A binder for the CDI immunity protein domain-containing protein from Xanthomonas has to recognize several kinds of surface at once. The site combines exposed hydrophobic side chains in a loop, strands bearing polar and aromatic groups, and closely spaced charges of both signs. The chemical problem is to cover the nonpolar parts while giving the polar ones suitable partners. All structures and outcomes here are computed predictions, untested by experiment.

Target sequence: MDYLYGQPYDFSDKRWILKGYFDIIHSQGSLIEAASLLVKKWGFSTDGAYCRFPDENSLFEEDRFIGVEFCLDNFFTEDSVLIVSEREFFEFLAKSLEIYDRLHPSESAKVFPIIDQARIMQEISN

Starting design, an 89-residue minibinder: GFEIIELDVRPNGLVTRLGPPLQAFEVSDDDYEAKIRVHRRGGLLQVEVAVKDLNTGEEYSDSDIVYPEDHEFSEEDLEEIVDDAIEEL

The two are predicted to dock like this:
Amino acid sequence: MDYLYGQPYDFSDKRWILKGYFDIIHSQGSLIEAASLLVKKWGFSTDGAYCRFPDENSLFEEDRFIGVEFCLDNFFTEDSVLIVSEREFFEFLAKSLEIYDRLHPSESAKVFPIIDQARIMQEISN
Amino acid sequence: GFEIIELDVRPNGLVTRLGPPLQAFEVSDDDYEAKIRVHRRGGLLQVEVAVKDLNTGEEYSDSDIVYPEDHEFSEEDLEEIVDDAIEEL
Repeated sequence: MDYLYGQPYDFSDKRWILKGYFDIIHSQGSLIEAASLLVKKWGFSTDGAYCRFPDENSLFEEDRFIGVEFCLDNFFTEDSVLIVSEREFFEFLAKSLEIYDRLHPSESAKVFPIIDQARIMQEISN
Repeated sequence: GFEIIELDVRPNGLVTRLGPPLQAFEVSDDDYEAKIRVHRRGGLLQVEVAVKDLNTGEEYSDSDIVYPEDHEFSEEDLEEIVDDAIEEL
């Protein structure tokens, strides 16, 4: 199976966590399912890779963040957590799906509507 | 007594810093609001609890509560977890 981004990642750029998340989701065959939820701001997580949205009303202080949080559990360090803006999140979601479309052009009909929505959300988000 | 509502953890996007929980609960009465999240960690269950005193606004949380991995949480277990957390307020 091809990767969307592929290792080695540039670990000096914290955005490697985003690449790792989408590569994991893709390797499990879950990218389209995940993207259909993520574009609606619903979290999608699997064993070793988590994406979540804030809950300002949570009793747990760690849930009251701004942005979109990604975590790669298999590293078990603070360095495996990244919070990005919503604009950056939608940019990366769209980019990941564009790469997917190039790898799997027979699935373009499933993917293009999600890319379009992600790009719209990118343009209206902070 | 407490009102206990088990939350639907799927497909809800409920994900914590410990990953998606196996179970999650809201536990409340007129004076307190609490949430409990249960995670599998290695051969154990790790439980998070957070409570708030609705009269004072004081909050307390704990994430170091452990059970055997096959433990099933009764309403009595959940109430005890919340009562113990309330004592810390």

The binder presents a loop to the target's Ser45, Tyr50 and Arg52, and a sheet to its Leu59, Phe60 and neighboring charges. In each round, a script makes swaps in the reference, the best design so far.

## Round 1: loop and strand 4

The swaps p.Val15Thr, p.Pro20Ala and p.Glu48Met are predicted to be deleterious. In the reference, Val15 rests against target Tyr50 and Arg52, Pro20 against Ser45, and Glu48 against Phe60. Threonine keeps valine's shape but puts a hydroxyl in place of a methyl, which may suit that contact less well. The variant cannot be placed reliably on the target, however, so its contacts are unknown.

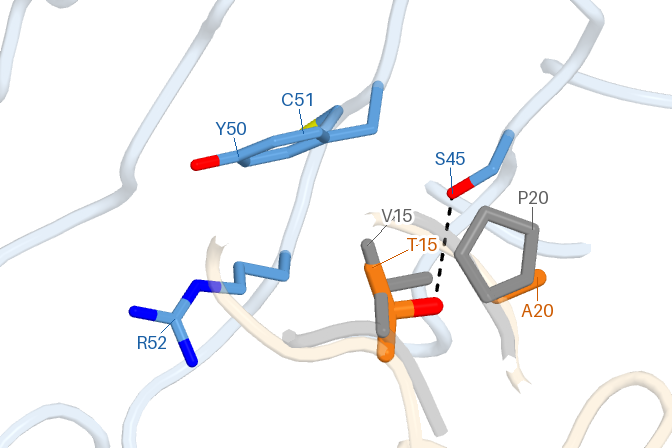
The swaps p.Val15Thr and p.Pro20Ala near target Ser45, Tyr50 and Arg52, with old side chains gray, new ones orange and target residues blue. In every panel, a dashed line is a polar contact in that particular model; the text counts only contacts that most of the models share.

## Round 2: positions 16, 20 and 34

Together, p.Thr16Ser, p.Pro20Leu and p.Ala34Met are predicted to be neutral. Positions 16 and 34 only graze target Arg52 and Leu59, before and after. Leu20 gives up proline's contact with Ser45 and merely brushes Tyr50. Elsewhere, binder Asn12 meets target Phe53 and binder Arg41 pairs with target Asp73, possibly offsetting that loss. The starting design remains the reference.

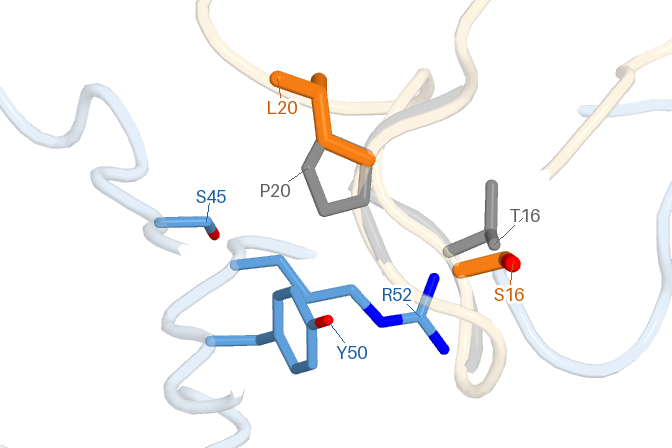
The swaps p.Thr16Ser and p.Pro20Leu beside target Ser45, Tyr50 and Arg52.

## Round 3: three charged residues

With p.Arg17Glu, p.Glu48His and p.Lys52Leu, the modelled interaction gets much weaker. Binder Arg17 had formed a salt bridge with target Glu69 and lain against Glu62, despite the nearby positive charge of Arg52. A glutamate could be repelled by both acids. The residues covering target Phe60 and Leu59 change too, and no dependable complex emerges to separate these effects.

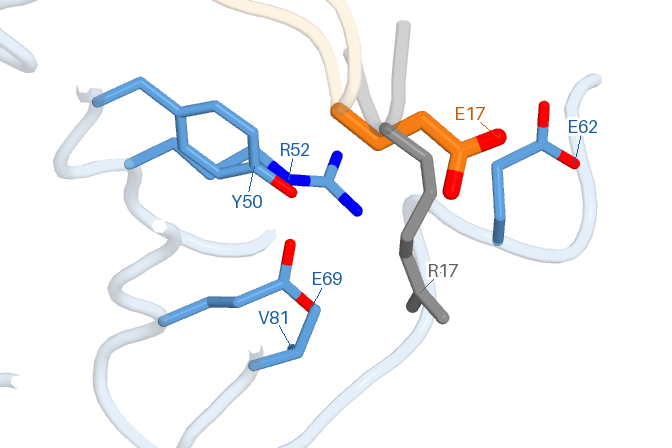
The swap p.Arg17Glu among target Tyr50, Arg52, Glu62 and Glu69.

## Round 4: positions 6, 35 and 69

The combination p.Glu6Gln, p.Lys35His and p.Glu69Leu is predicted to boost binding, and becomes the reference. On strand 3, His35 lies against target Leu59 and Phe60, as lysine did. A compact, largely uncharged ring may suit this hydrophobic pair, but the swap is not tested alone, and binder positions 6 and 69 make no lasting target contact in either form. The contacts do not readily explain the gain: binder Pro20 even loosens from Ser45, and Arg37 loses its salt bridge to target Glu62.

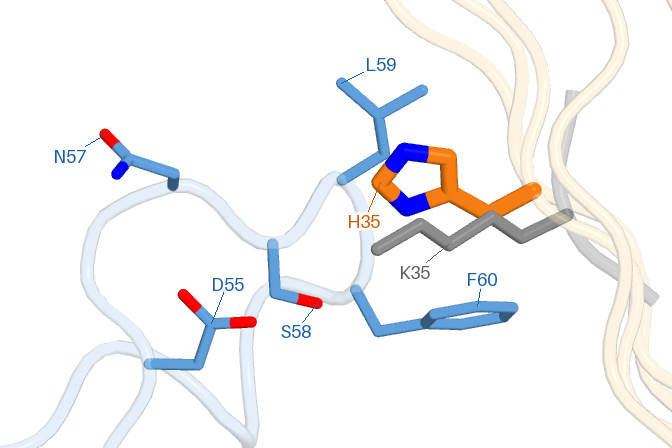
The swap p.Lys35His next to target Leu59 and Phe60.

## Round 5: charges on the sheet

On introducing p.Arg37His, p.Glu48Arg and p.Glu59Tyr, the modelled interface deteriorates sharply. His37 still touches target Phe60 but loses the salt bridge to Asp63, while Arg48 now pairs with both Glu62 and Asp63. Binder Tyr59 trades a salt bridge with target Arg64 for contact with target Leu59 and a hydrogen bond to its backbone, which binder His35 also reaches. These attractive new contacts apparently do not make up for the original arrangement.

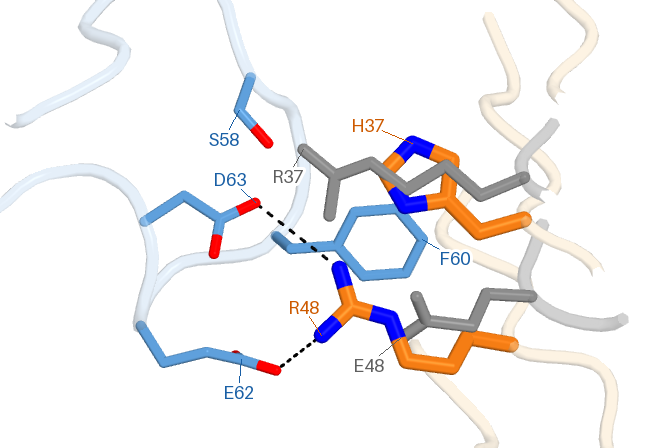
The swaps p.Glu48Arg and p.Arg37His facing target Phe60, Glu62 and Asp63.

## Round 6: aromatic side chains

The variant carrying p.His35Tyr, p.Arg41His and p.Val49Phe is a poorer predicted binder. Tyr35 covers the same target Leu59 and Phe60 as histidine, and Phe49, like valine, only skims Phe60. His41 loses a faint contact with target Phe76, and binder Glu33 comes away from Leu59. The larger rings find no new partners and may disturb the seating of the sheet.

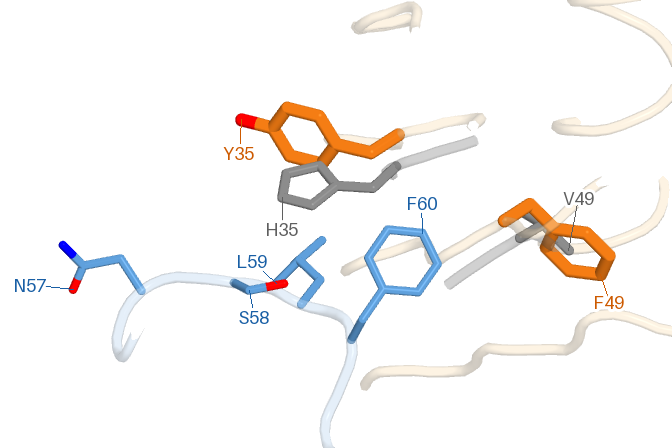
The swaps p.His35Tyr and p.Val49Phe near target Leu59 and Phe60.

## Round 7: positions 16, 34 and 52

The swaps p.Thr16Asp, p.Ala34Leu and p.Lys52Ile are predicted to be strongly deleterious. Asp16 sits at the margin of target Arg52 and now Asp63, where like charges might repel. Leu34 hardly reaches target Leu59, and Ile52 keeps lysine's contact with it, although binder Glu33 loses its own. Meanwhile, binder Arg17 leaves the charge of Arg52 and gains a backbone hydrogen bond to Tyr50, and Pro20 returns to Ser45. These mixed changes leave the size of the drop unexplained.

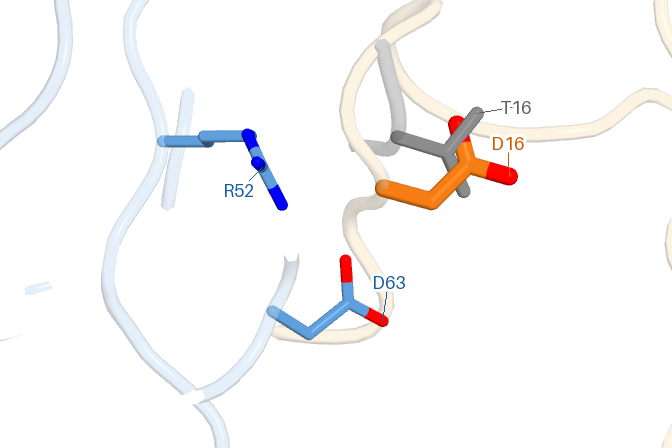
The swap p.Thr16Asp beside target Arg52 and Asp63.

## Round 8: loop and strand 4 side chains

Combining p.Gly13His, p.Arg17Ala and p.Lys52Tyr is predicted to diminish binding. His13 reaches target Trp42, and Tyr52 keeps the contact with Leu59. Binder Asn12 and Pro20 also engage target Ser45. Alanine, however, is too short to reproduce Arg17's contacts with target Arg52 and Glu62. That lost reach may outweigh both the additions and the relief of having one less positive charge beside Arg52.

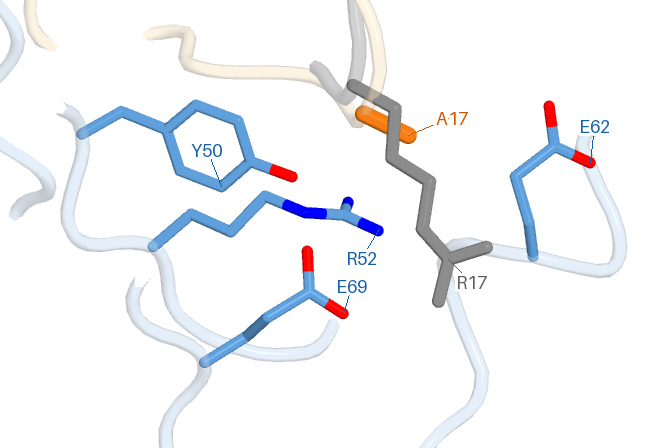
The swap p.Arg17Ala near target Tyr50, Arg52, Glu62 and Glu69.

## Round 9: positions 13, 52 and 59

With p.Gly13Ser, p.Lys52Pro and p.Glu59Phe, the design is a far poorer predicted binder. Its placement is too uncertain to read contacts from. Gly13 had lightly touched target Gly43, Lys52 had leaned on Leu59, and Glu59 had paired with Arg64. Phenylalanine cannot form that salt bridge, and proline, lacking an amide hydrogen, may disrupt strand 4.

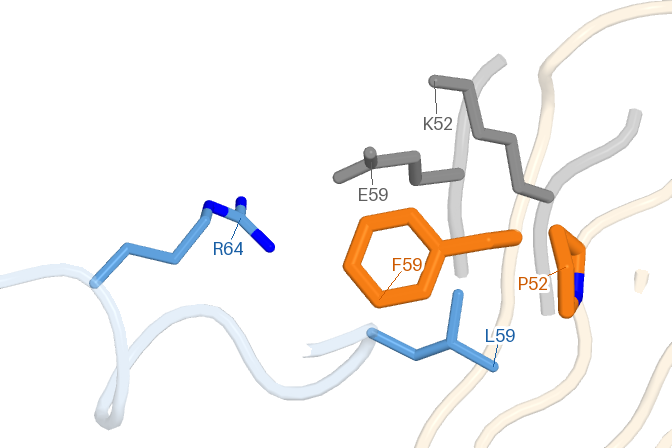
The swaps p.Glu59Phe and p.Lys52Pro by target Leu59 and Arg64.

## Round 10: the periphery

After p.Thr16Asp, p.Leu18Ile and p.Arg41Val, the modelled interaction becomes far weaker. No trustworthy binding arrangement is found, although the original residues had little or no contact with the target. Asp16 also appeared in round 7, which casts suspicion on an acid here without establishing it as the cause.

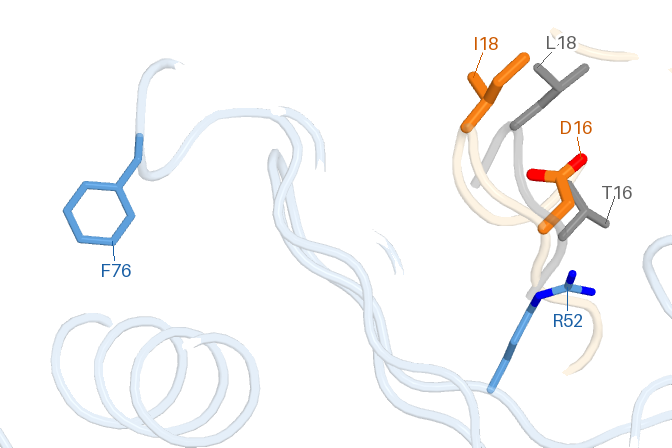
The swaps p.Thr16Asp and p.Leu18Ile with target Arg52 and Phe76.

## Round 11: positions 37, 48 and 59

The modelled interface deteriorates with p.Arg37His, p.Glu48Asp and p.Glu59Lys. His37 and Asp48 both stay against target Phe60, and the shorter acid no longer crowds Glu62. But the salt bridge to target Asp63 disappears, and Lys59 confronts Arg64 with its own charge. These electrostatic costs plausibly exceed the loop's gains, a backbone hydrogen bond from Arg17 to target Tyr50 and Pro20's contact with Ser45.

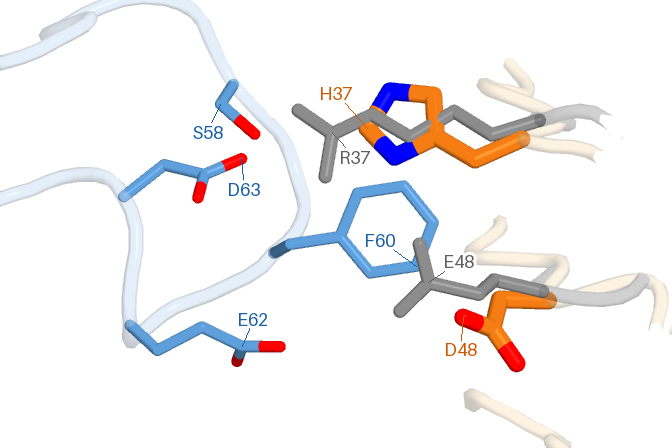
The swaps p.Arg37His and p.Glu48Asp opposite target Phe60, Glu62 and Asp63.

## Round 12: strands 4 and 5

The set p.Glu48Gln, p.Val51Asp and p.Glu59Arg is predicted to be deleterious. Gln48 preserves the contact with target Phe60 while removing a negative charge near Glu62. Arg59, however, turns the attraction to target Arg64 into a likely repulsion. Asp51, like valine, scarcely touches target Leu59, but aspartate is a poor strand former and may unsettle the sheet.

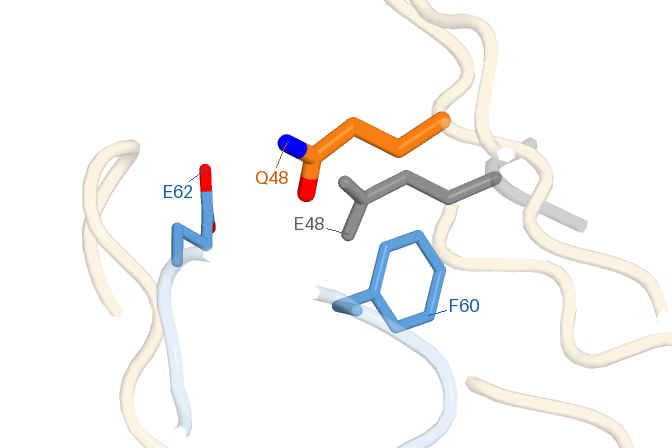
The swap p.Glu48Gln alongside target Phe60 and Glu62.

## Round 13: positions 9, 10 and 20

With p.Val9Pro, p.Arg10Glu and p.Pro20Gln, the modelled interface improves greatly, and this variant becomes the reference. Where proline only brushed target Ser45, Gln20 hydrogen-bonds to it through its backbone. Binder Val15 adds contact with target Phe44, and Arg17 with Tyr50. Replacing proline frees a backbone amide, but Leu20 made no such bond in round 2, so that is unlikely to be the whole explanation. Positions 9 and 10 remain off the interface and may help by shaping the loop.

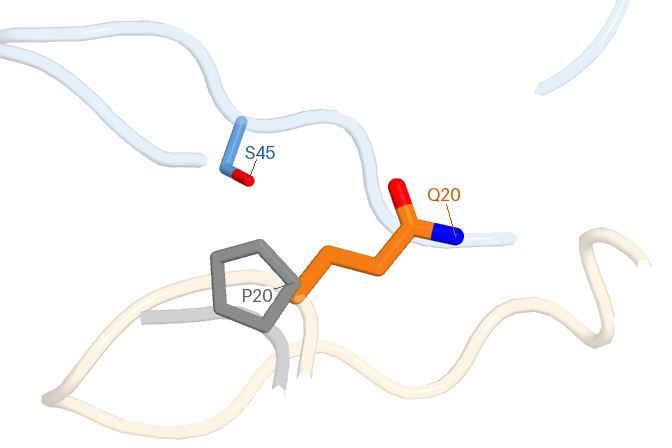
The swap p.Pro20Gln at target Ser45.

## Round 14: three reversions

Restoring starting residues through p.Gln20Pro, p.His35Lys and p.Leu69Glu is predicted to diminish binding greatly. Pro20 loses the hydrogen bond to target Ser45, and Lys35 touches Phe60 but no longer Leu59. Binder position 69 stays clear of the target. Gln6, Pro9 and Glu10 are still present, so they do not sustain the gain by themselves.

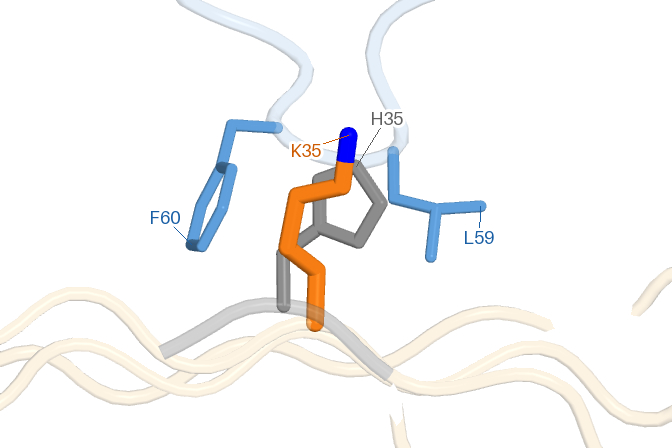
The swap p.His35Lys against target Leu59 and Phe60.

## Round 15: outside the contact surface

With p.Leu18Arg, p.Phe25Tyr and p.Arg41Ser, the modelled interaction gets weaker. None of these positions holds a persistent target contact before or after, yet binder Gln20 loses its hydrogen bond to target Ser45. The effect is probably indirect, perhaps a shift of the loop that carries positions 18 and 20.

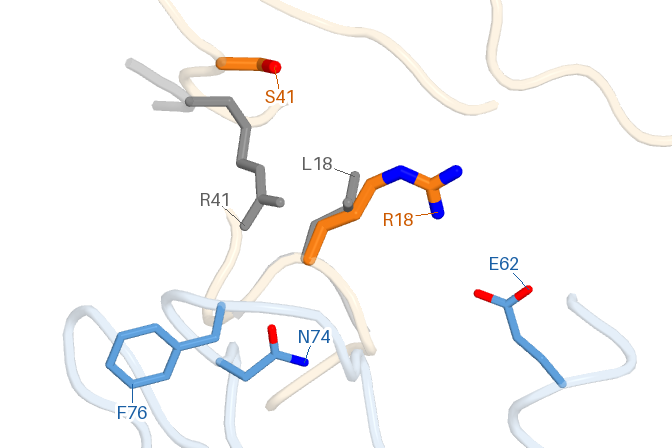
The swaps p.Leu18Arg and p.Arg41Ser with target Glu62, Asn74 and Phe76.

## Round 16: positions 17, 37 and 59

The swaps p.Arg17Tyr, p.Arg37Gln and p.Glu59Pro are predicted to be highly deleterious. They remove the charges that paired with target Glu69, Asp63 and Arg64, respectively, and put a proline in strand 5. The complex is no longer modelled with any certainty, which fits a joint role for those salt bridges but does not rank them.

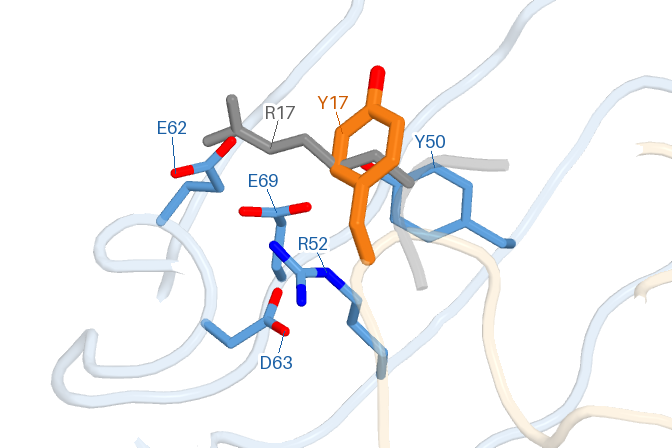
The swap p.Arg17Tyr among target Tyr50, Arg52, Glu62 and Glu69.

## The resulting design

The best design is that of round 13, a far better predicted binder than the start, with a confidently modelled interface. It carries p.Glu6Gln, p.Lys35His and p.Glu69Leu from round 4, plus p.Val9Pro, p.Arg10Glu and p.Pro20Gln.

Final sequence: GFEIIQLDPEPNGLVTRLGQPLQAFEVSDDDYEAHIRVHRRGGLLQVEVAVKDLNTGEEYSDSDIVYPLDHEFSEEDLEEIVDDAIEEL

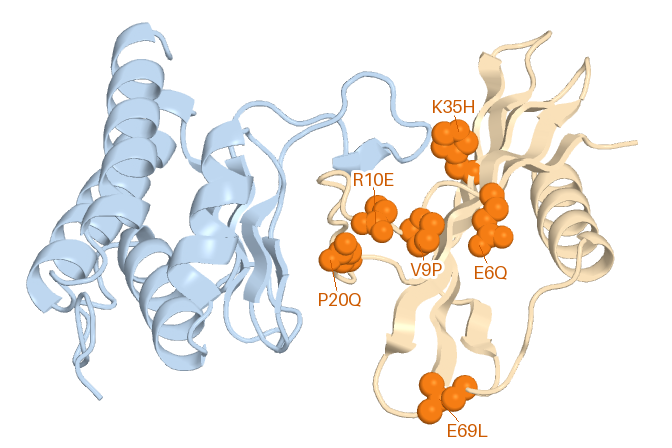
The whole final complex, with the target pale blue, the binder pale orange and side chains that differ from the start as orange spheres.

## What the predictions favor

Because every round changes several residues, these preferences are inferences. In the binder's loop, the predictions favor Gly13 and Gln20, whose backbones hydrogen-bond to target Gly43 and Ser45, and a small hydrophobic Val15 against Gly43, Phe44, Tyr50 and Arg52. Position 17 suits a long, positive arginine that lies along target Tyr50 and Glu62 and pairs with Glu69.

On the sheet, binder His35 and Ala50 cover target Leu59 and Phe60, helped by Glu33 and Lys52 on the leucine and by Arg37 and Glu48 on the phenylalanine. Charged residues can serve here through their hydrocarbon stems. The predictions favor a positive residue at 37 for target Asp63 and an acid at 59 for target Arg64.

They argue against removing or reversing those paired charges, and against an acid at 16, proline in the strands or a return to proline at 20. No variant with a more hydrophobic residue at 52 improves on its reference, nor does any that replaces Glu48, despite its closeness to target Glu62. Positions outside the contact surface also call for care, since changing them can accompany the loss of a modelled hydrogen bond elsewhere.